# Nanobody replacements at the surface of a cupin domain

Target, an Archangiaceae (S)-ureidoglycine aminohydrolase cupin domain-containing protein: MTSSNAVRARRMNVCSPGTSQDLSQLVSLGRPENLGGKTLGGRPEIFTRVDFRAGPMTAGLFVATQGRVEVTFPFTEHATILEGEVTLTDETGQTHTYRPGDSYFIQQGQVVIWEVHGERVIKSFFNIAEGFTG

Starting binder, a 121-residue nanobody: EVQLVESGGGTVQPGGSLRLSCEVSGTIFNIYYMGWDRQAPGKQRELVATIYAGGGTEYADSVKGRFAISRDKDKNTVYLEMNNLKPEDTAVYYCDVFVKTRSRPTGVYSWGQGTQVTVSS

Backbone model:
């Protein structure tokens, strides 16, 4: 007998164990300017794999190739570097270089110089943007 | 500001098709992405499809091969072609956008009122 009830199981949104650097589903975002970035040097390209989106919340992977980009962050973001090396410089001149295992937190509206060293950087991120019904 | 108007919902039989449209208006300088999500009664809101400024698309696993997202660059309109519809696709479908506007120059996520899709025999 199957009956409706108030209790239901909720499935986790899947980033299955062992798939955090599975790049087979990457989607090109093209040039940084498509997300409001301003390329200062190199010819960087950006990619994403969105694992979860619910309203203004997004989680997934982001890949950027070598280059230097000024970014006014369009969302508040926590991210952890999985591969590669990136140097971030904020509006005050505070500068840090992030390597695999390092994390950052940047609030929506903060301006950051994002400089990718080597061939590319891969990050795991969660972000949230200010949202309104329209 | 930003206004989103969804249309094209309705009731269809299993295996049927629908085409949703969402017209986005307002003082928009840049569109980072447009997309659709859905919410069935008693369930979490879930992503259906996204189209990015660069033309890339993404789909939920449950709709891959059946749904197609597209946009009209001249009208700021996003479409969702839904084929081979199943009862599990029954939900309110919401158009959403992530955009740069005059009043929100860093970016803002916005969504519409939704359009009902019902798949029943």
């Amino acid at each position: 007998m199957t009956s409706s009830n108030a209790v239901r199981a909720r499935r986790m949104n899947v980033c299955s164990p062992g798939t955090s650097q599975d790049l087979s589903q990457l989607v090109s975002l093209g040039r940084p300017e498509n997300l409001g970035g301003k390329t200062l040097g190199g010819r960087p390209e950006i990619f994403t794999r969105v694992d979860f989106r619910a309203g203004p919340m997004t989680a997934g992977l982001f890949v950027a190739t070598q280059g230097r980009v000024e970014v006014t962050f369009p969302f508040t973001e926590h991210a952890t570097i999985l591969e590669g090396e990136v140097t971030l410089t904020d509006e005050t001149g505070q500068t840090h270089t992030y390597r695999p295992g390092d994390s950052y937190f940047i609030q929506q509206g903060q301006v950051v110089i994002w400089e990718v060293h080597g061939e590319r950087v891969i990050k795991s991120f969660f972000n949230i943007a200010e949202g309104f019904t329209g | 500001e930003v206004q989103l108007v969804e249309s094209g919902g309705g009731t269809v039989q299993p295996g049927g098709s629908l085409r949703l449209s969402c017209e986005v208006s307002g003082t928009i300088f840049n569109i980072y992405y447009m997309g659709w999500d859905r919410q069935a009664p008693g369930k979490q809101r879930e992503l259906v499809a996204t189209i990015y400024a660069g033309g890339g698309t993404e789909y939920a696993d449950s709709v891959k091969g059946r749904f197609a997202i597209s946009r009209d660059k001249d009208k700021n309109t996003v479409y969702l072609e839904m084929n081979n519809l199943k009862p599990e696709d029954t939900a309110v479908y919401y158009c959403d956008v992530f955009v740069k506007t005059r009043s929100r120059p860093t970016g803002v996520y916005s969504w519409g009122q939704g359009t009902q899709v019902t798949v029943s025999s």

The binder's CDR2 lay against target Val27, Leu29, Val50 and Arg53, while CDR1 reached Leu35, Arg53 and Pro74. CDR3 covered target Pro74 and Phe75 and, with framework Trp111, paired with the target backbone between Glu130 and Gly134. Numbering is sequential along each chain and follows no antibody scheme.

All structures and effects were computed, not measured. Each step modified the best design so far, called the template.

## Binder Phe98 and the CDR loops

Step 1 put leucine in place of Phe98, which touched target Pro74, Phe75 and Ala129, and isoleucine in place of Gly107, whose backbone hydrogen-bonded to target Gln108. In short, predicted binding was about the same, and the template stayed. Leu98 touched only Phe75, while Ile107 lost the hydrogen bond but reached Pro74, perhaps making up for the missing ring.

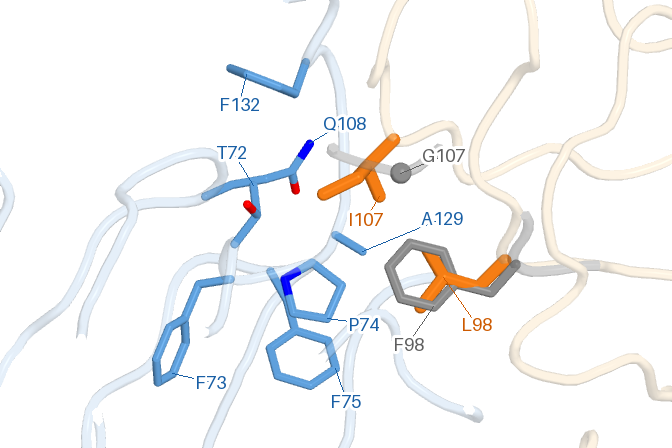
Leucine in place of Phe98 and isoleucine in place of Gly107 near target Pro74, Phe75 and Gln108, with old side chains gray, new ones orange and target residues blue. Here and below, any dashes link polar atoms that lie close in one sampled model; the text follows the consensus of the predictions, so the two can differ.

Step 2 combined arginine in place of Tyr52 with tyrosine in place of Phe98. Tyr52 had rested on target Val27, Leu29 and Thr48 and hydrogen-bonded to Arg53. With this pair, affinity was predicted to fall steeply, and no reliable complex emerged. Both replacements brought polar groups to largely nonpolar patches, so either could have been responsible.

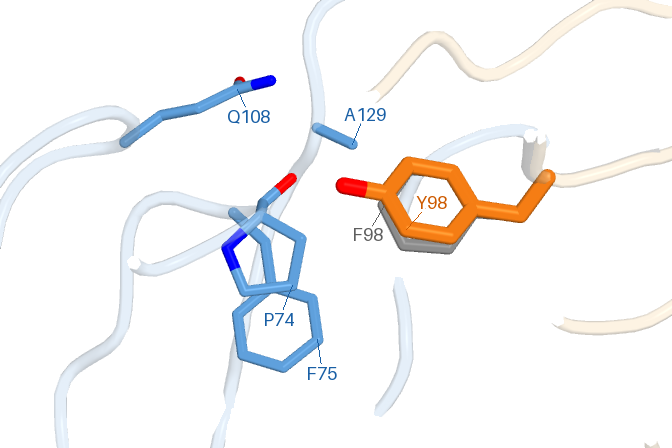
Tyrosine in place of Phe98, laid onto the earlier pose, near target Pro74, Phe75 and Ala129.

Step 3 tested proline in place of Phe98 alone, at the same nonpolar patch. Predicted affinity was severely compromised, and the binder could not be placed with confidence. Proline probably both removed the ring's packing and distorted the base of CDR3.

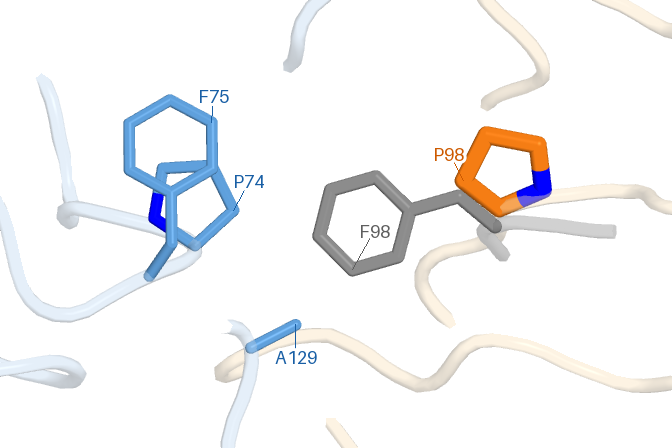
Proline in place of Phe98 near target Pro74, Phe75 and Ala129.

## The CDR2 and CDR3 contact surfaces

Step 4 introduced asparagine in place of Gly54, which grazed target Leu29 and Asn34, and tyrosine in place of Thr106, which touched target Gly109. The computed consequence was a gain in binding, and this became the template. Asn54 hydrogen-bonded to the backbone of target Ser28 and leaned on Leu29, while Tyr106 covered target Gln108 and Gly109. Either addition may have outweighed the lost hydrogen bond between binder Tyr52 and target Arg53.

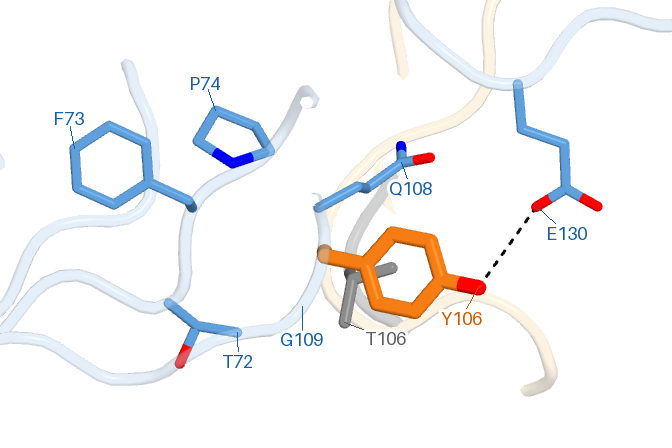
Tyrosine in place of Thr106 near target Gln108 and Gly109.

Step 5 evaluated leucine in place of Phe98, on the target's Phe75 patch, and methionine in place of Tyr106, on target Gln108 and Gly109. This binder was predicted to bind far more weakly than the template. Leu98 no longer reached Ala129, Met106 lost Gln108, and hydrogen bonds to target Arg53 and Phe132 disappeared elsewhere. Leu98 had been tolerated in step 1, but with different neighbours, so the loss could not be assigned to methionine alone.

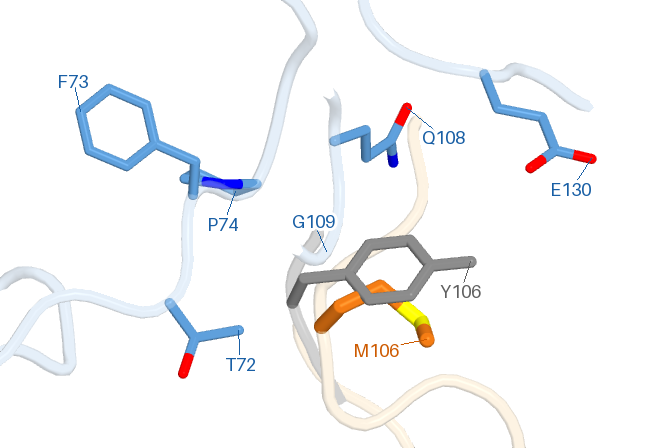
Methionine in place of Tyr106 near target Gln108 and Gly109.

Step 6 put serine in place of Thr50, Glu58 and Arg104, and asparagine in place of Gly107. The old residues had made polar bonds to target Arg53, the Val50 backbone, Glu130 and Gln108, respectively. Here the replacements sharply lowered predicted binding and left no dependable arrangement of the complex. Shortening three contacting side chains together plausibly removed too much support.

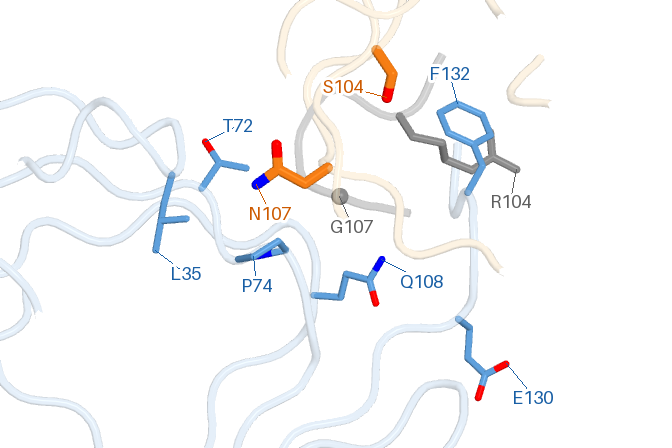
Asparagine in place of Gly107 and serine in place of Arg104 near target Gln108, Glu130 and Phe132.

## Target Arg53 and the C-terminal strand

Step 7 tested histidine in place of Thr50, which hydrogen-bonded to target Arg53. In brief, the prediction was better binding, and histidine entered the template. His50 kept the hydrogen bond and also lay against the arginine, while framework Asp37 and Leu47 gained hydrogen bonds to the target backbone at Gly55 and Arg53. The flat, polar ring may have seated this face of the binder more closely.

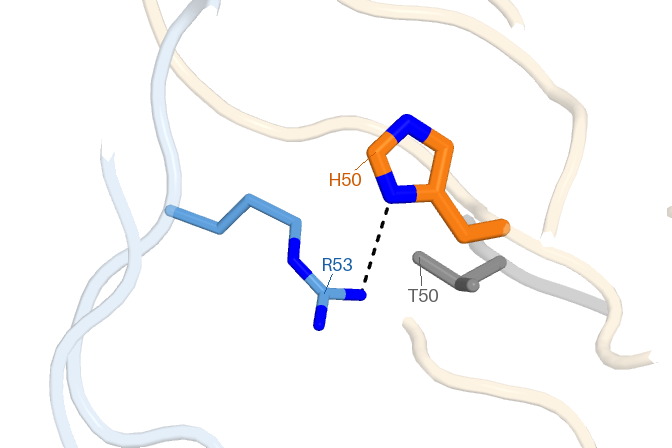
Histidine in place of Thr50 beside target Arg53.

Step 8 put leucine in place of Tyr109, which then touched target Gly55, Pro56 and Phe132 and paired with the Thr133 backbone. With leucine, affinity was expected to fall greatly. Leu109 reached only target Ala129, and binder Arg104 and Ser110 lost hydrogen bonds to the C-terminal strand. The tyrosine ring apparently bridged that strand and the Gly55 loop in a way the smaller side chain could not.

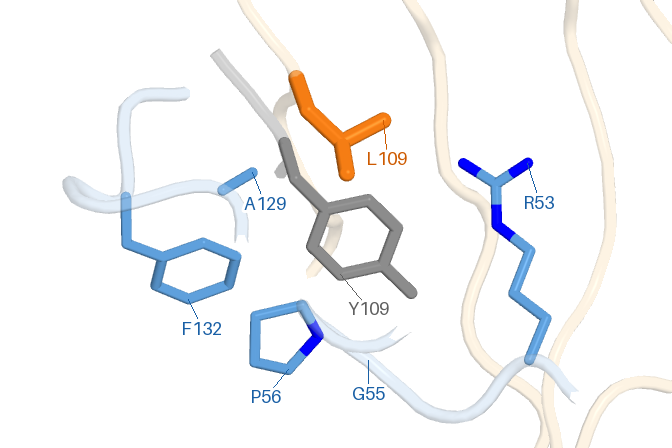
Leucine in place of Tyr109 near target Gly55, Pro56, Ala129 and Phe132.

Step 9 introduced tryptophan in place of Tyr33, which lay against target Arg53. Predicted affinity was essentially unaltered, and tyrosine stayed. Trp33 met the same arginine, suggesting that the larger ring found little more to grip.

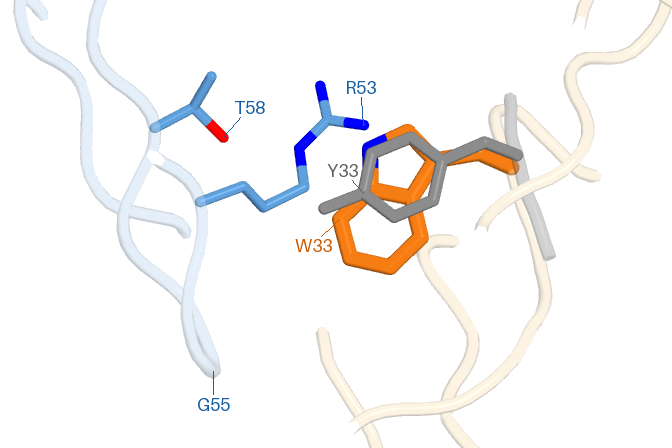
Tryptophan in place of Tyr33 near target Arg53, Gly55 and Thr58.

Step 10 tested proline in place of Val108, which only brushed target Gly131 and Phe132. The modelled consequence was a large loss of binding, with no trustworthy complex. So light a contact hardly explained this. More likely, proline constrained the backbone next to the strand pairing made by binder Tyr109.

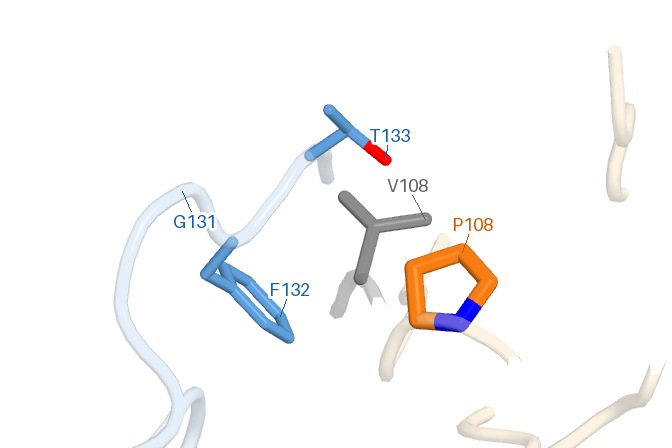
Proline in place of Val108 near target Gly131, Phe132 and Thr133.

## The target's Ser28 strand and Gln108 loop

Step 11 evaluated asparagine in place of Gly56, which scarcely reached target Val27 and Ser28. This binder was predicted to bind more strongly than the template and succeeded it. Asn56 touched Val27 and hydrogen-bonded to the Ser28 backbone, with no changes elsewhere. A short amide can satisfy exposed backbone groups on a strand, which probably accounted for the gain.

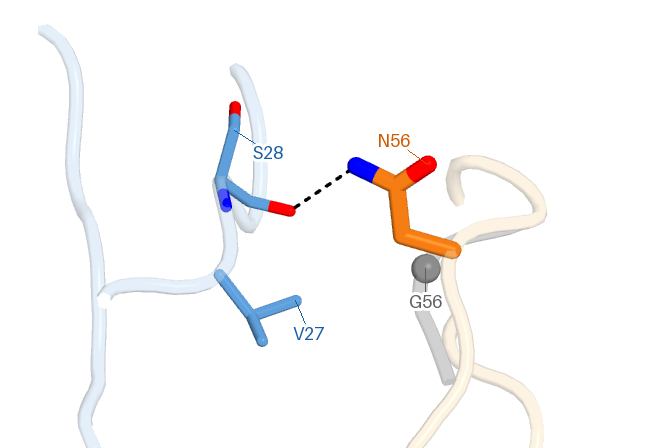
Asparagine in place of Gly56 beside target Val27 and Ser28.

Step 12 combined serine in place of Phe29, alanine in place of Val99, threonine in place of Tyr106 and serine in place of Gly107. The first two positions had no lasting target contact. Tyr106 touched target Thr72, Gln108 and Gly109, and the Gly107 backbone bonded to Gln108. Here the replacements raised predicted binding, and all four were carried forward. Ser107 kept that bond and added target Pro74, Thr106 touched only Gln108, and Ser29 and Ala99 stayed off the interface. The new packing or a change in loop shape may have helped, but no single replacement could be credited.

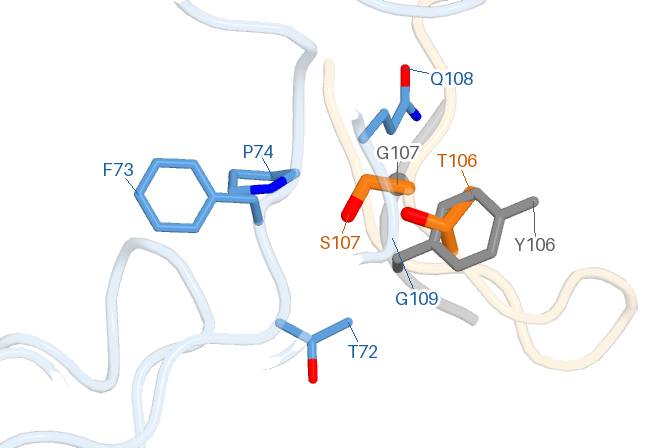
Threonine in place of Tyr106 and serine in place of Gly107 near target Pro74, Gln108 and Gly109.

Step 13 put tryptophan in place of Tyr52, arginine in place of Asn56, tyrosine in place of Arg104 and proline in place of Val108. The first two positions had engaged target Val27 to Leu29 and Arg53, and the others Glu130 and Phe132. In short, predicted binding was far worse. The binder shifted, with Trp52 on target Val27 and Val50, Arg56 on Gln25, Tyr104 on Thr72 and Gly109, and Pro108 on Leu35, Pro74 and Phe75. Pro108, already damaging alone, was a likely contributor, as was the lost salt bridge to Glu130.

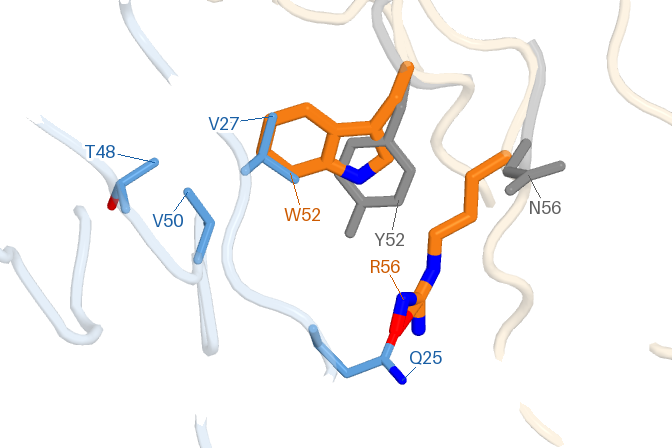
Tryptophan in place of Tyr52 and arginine in place of Asn56 near target Gln25, Val27 and Val50, with the old binder laid onto the new pose.

## Contacts across the three CDRs

Step 14 tested phenylalanine in place of Tyr33, which rested on target Arg53. With this replacement, affinity was predicted to fall. Phe33 still touched Arg53, and binder Glu58 even gained a salt bridge to it, so the contacts did not explain the loss. Tyrosine and the tolerated tryptophan both carry a polar group, which may have mattered beside a charged residue.

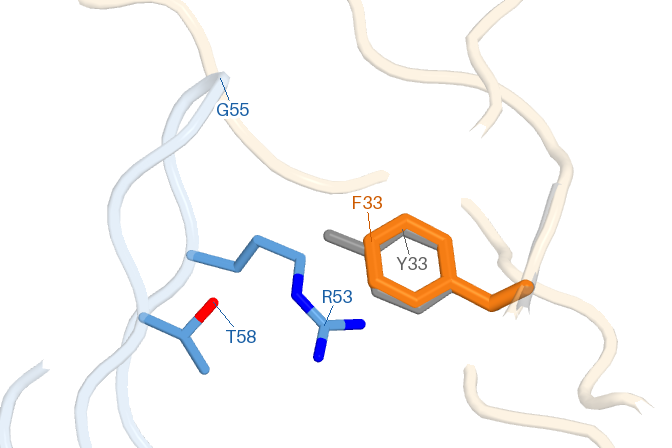
Phenylalanine in place of Tyr33 near target Arg53, Gly55 and Thr58.

Step 15 introduced threonine in place of His50, aspartate in place of Asn54, and leucine in place of both Val108 and Tyr109. Together, the old residues had engaged target Arg53, Ser28, Leu29, the Gly55 loop and the C-terminal strand. Predicted affinity was heavily compromised, and the binder's position became uncertain. Steps 7 and 8 suggested that losing His50 and Tyr109 could account for this, leaving the other two replacements unresolved.

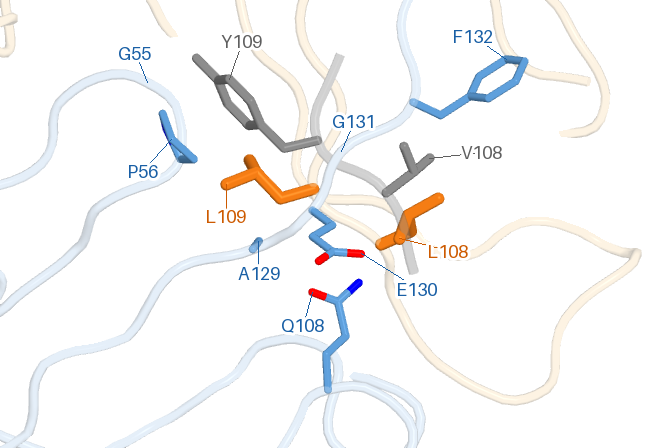
Leucine in place of Tyr109 and Val108 near target Gly55, Pro56, Glu130 and Phe132.

Step 16 put alanine in place of Ser107, which touched target Pro74 and bonded through its backbone to Gln108. The computed consequence was no appreciable difference in binding, and serine stayed. Ala107 kept both contacts, implying that the hydroxyl contributed little.

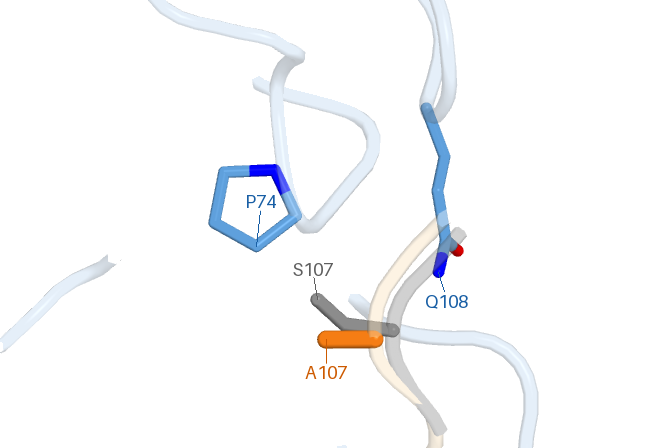
Alanine in place of Ser107 beside target Pro74 and Gln108.

## The whole interface

The best design came from step 12. It differed from the start by Ser29, His50, Asn54, Asn56, Ala99 and Ser107, and was predicted to bind far better, through a confidently modelled interface.

Final binder: EVQLVESGGGTVQPGGSLRLSCEVSGTISNIYYMGWDRQAPGKQRELVAHIYANGNTEYADSVKGRFAISRDKDKNTVYLEMNNLKPEDTAVYYCDVFAKTRSRPTSVYSWGQGTQVTVSS

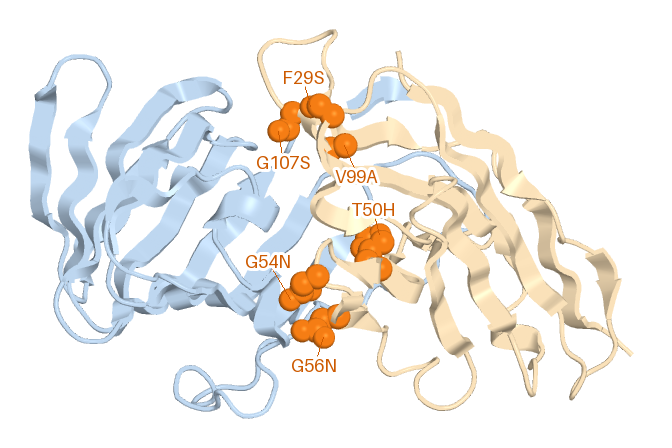
The final complex, with the target pale blue, the binder pale orange and side chains that differ from the start as orange spheres.

The predictions favored a binder with aromatic anchors in CDR3: Phe98 on target Pro74, Phe75 and Ala129, and Tyr109 between the target's Gly55 loop and C-terminal strand. Binder Arg104 and Trp111 also held that end of the target, although neither was tested alone. Around target Arg53, rings with a polar group were preferred, namely histidine at binder position 50 and tyrosine or tryptophan at 33. Along target Val27 to Leu29, the best design kept Tyr52 and offered the Ser28 backbone short amides at 54 and 56, with the clearer evidence for Asn56. Serine and alanine served about equally at binder position 107.

The predictions disfavored proline at binder positions 98 and 108, leucine at 109 and phenylalanine at 33, as well as combinations that removed several established polar contacts at once.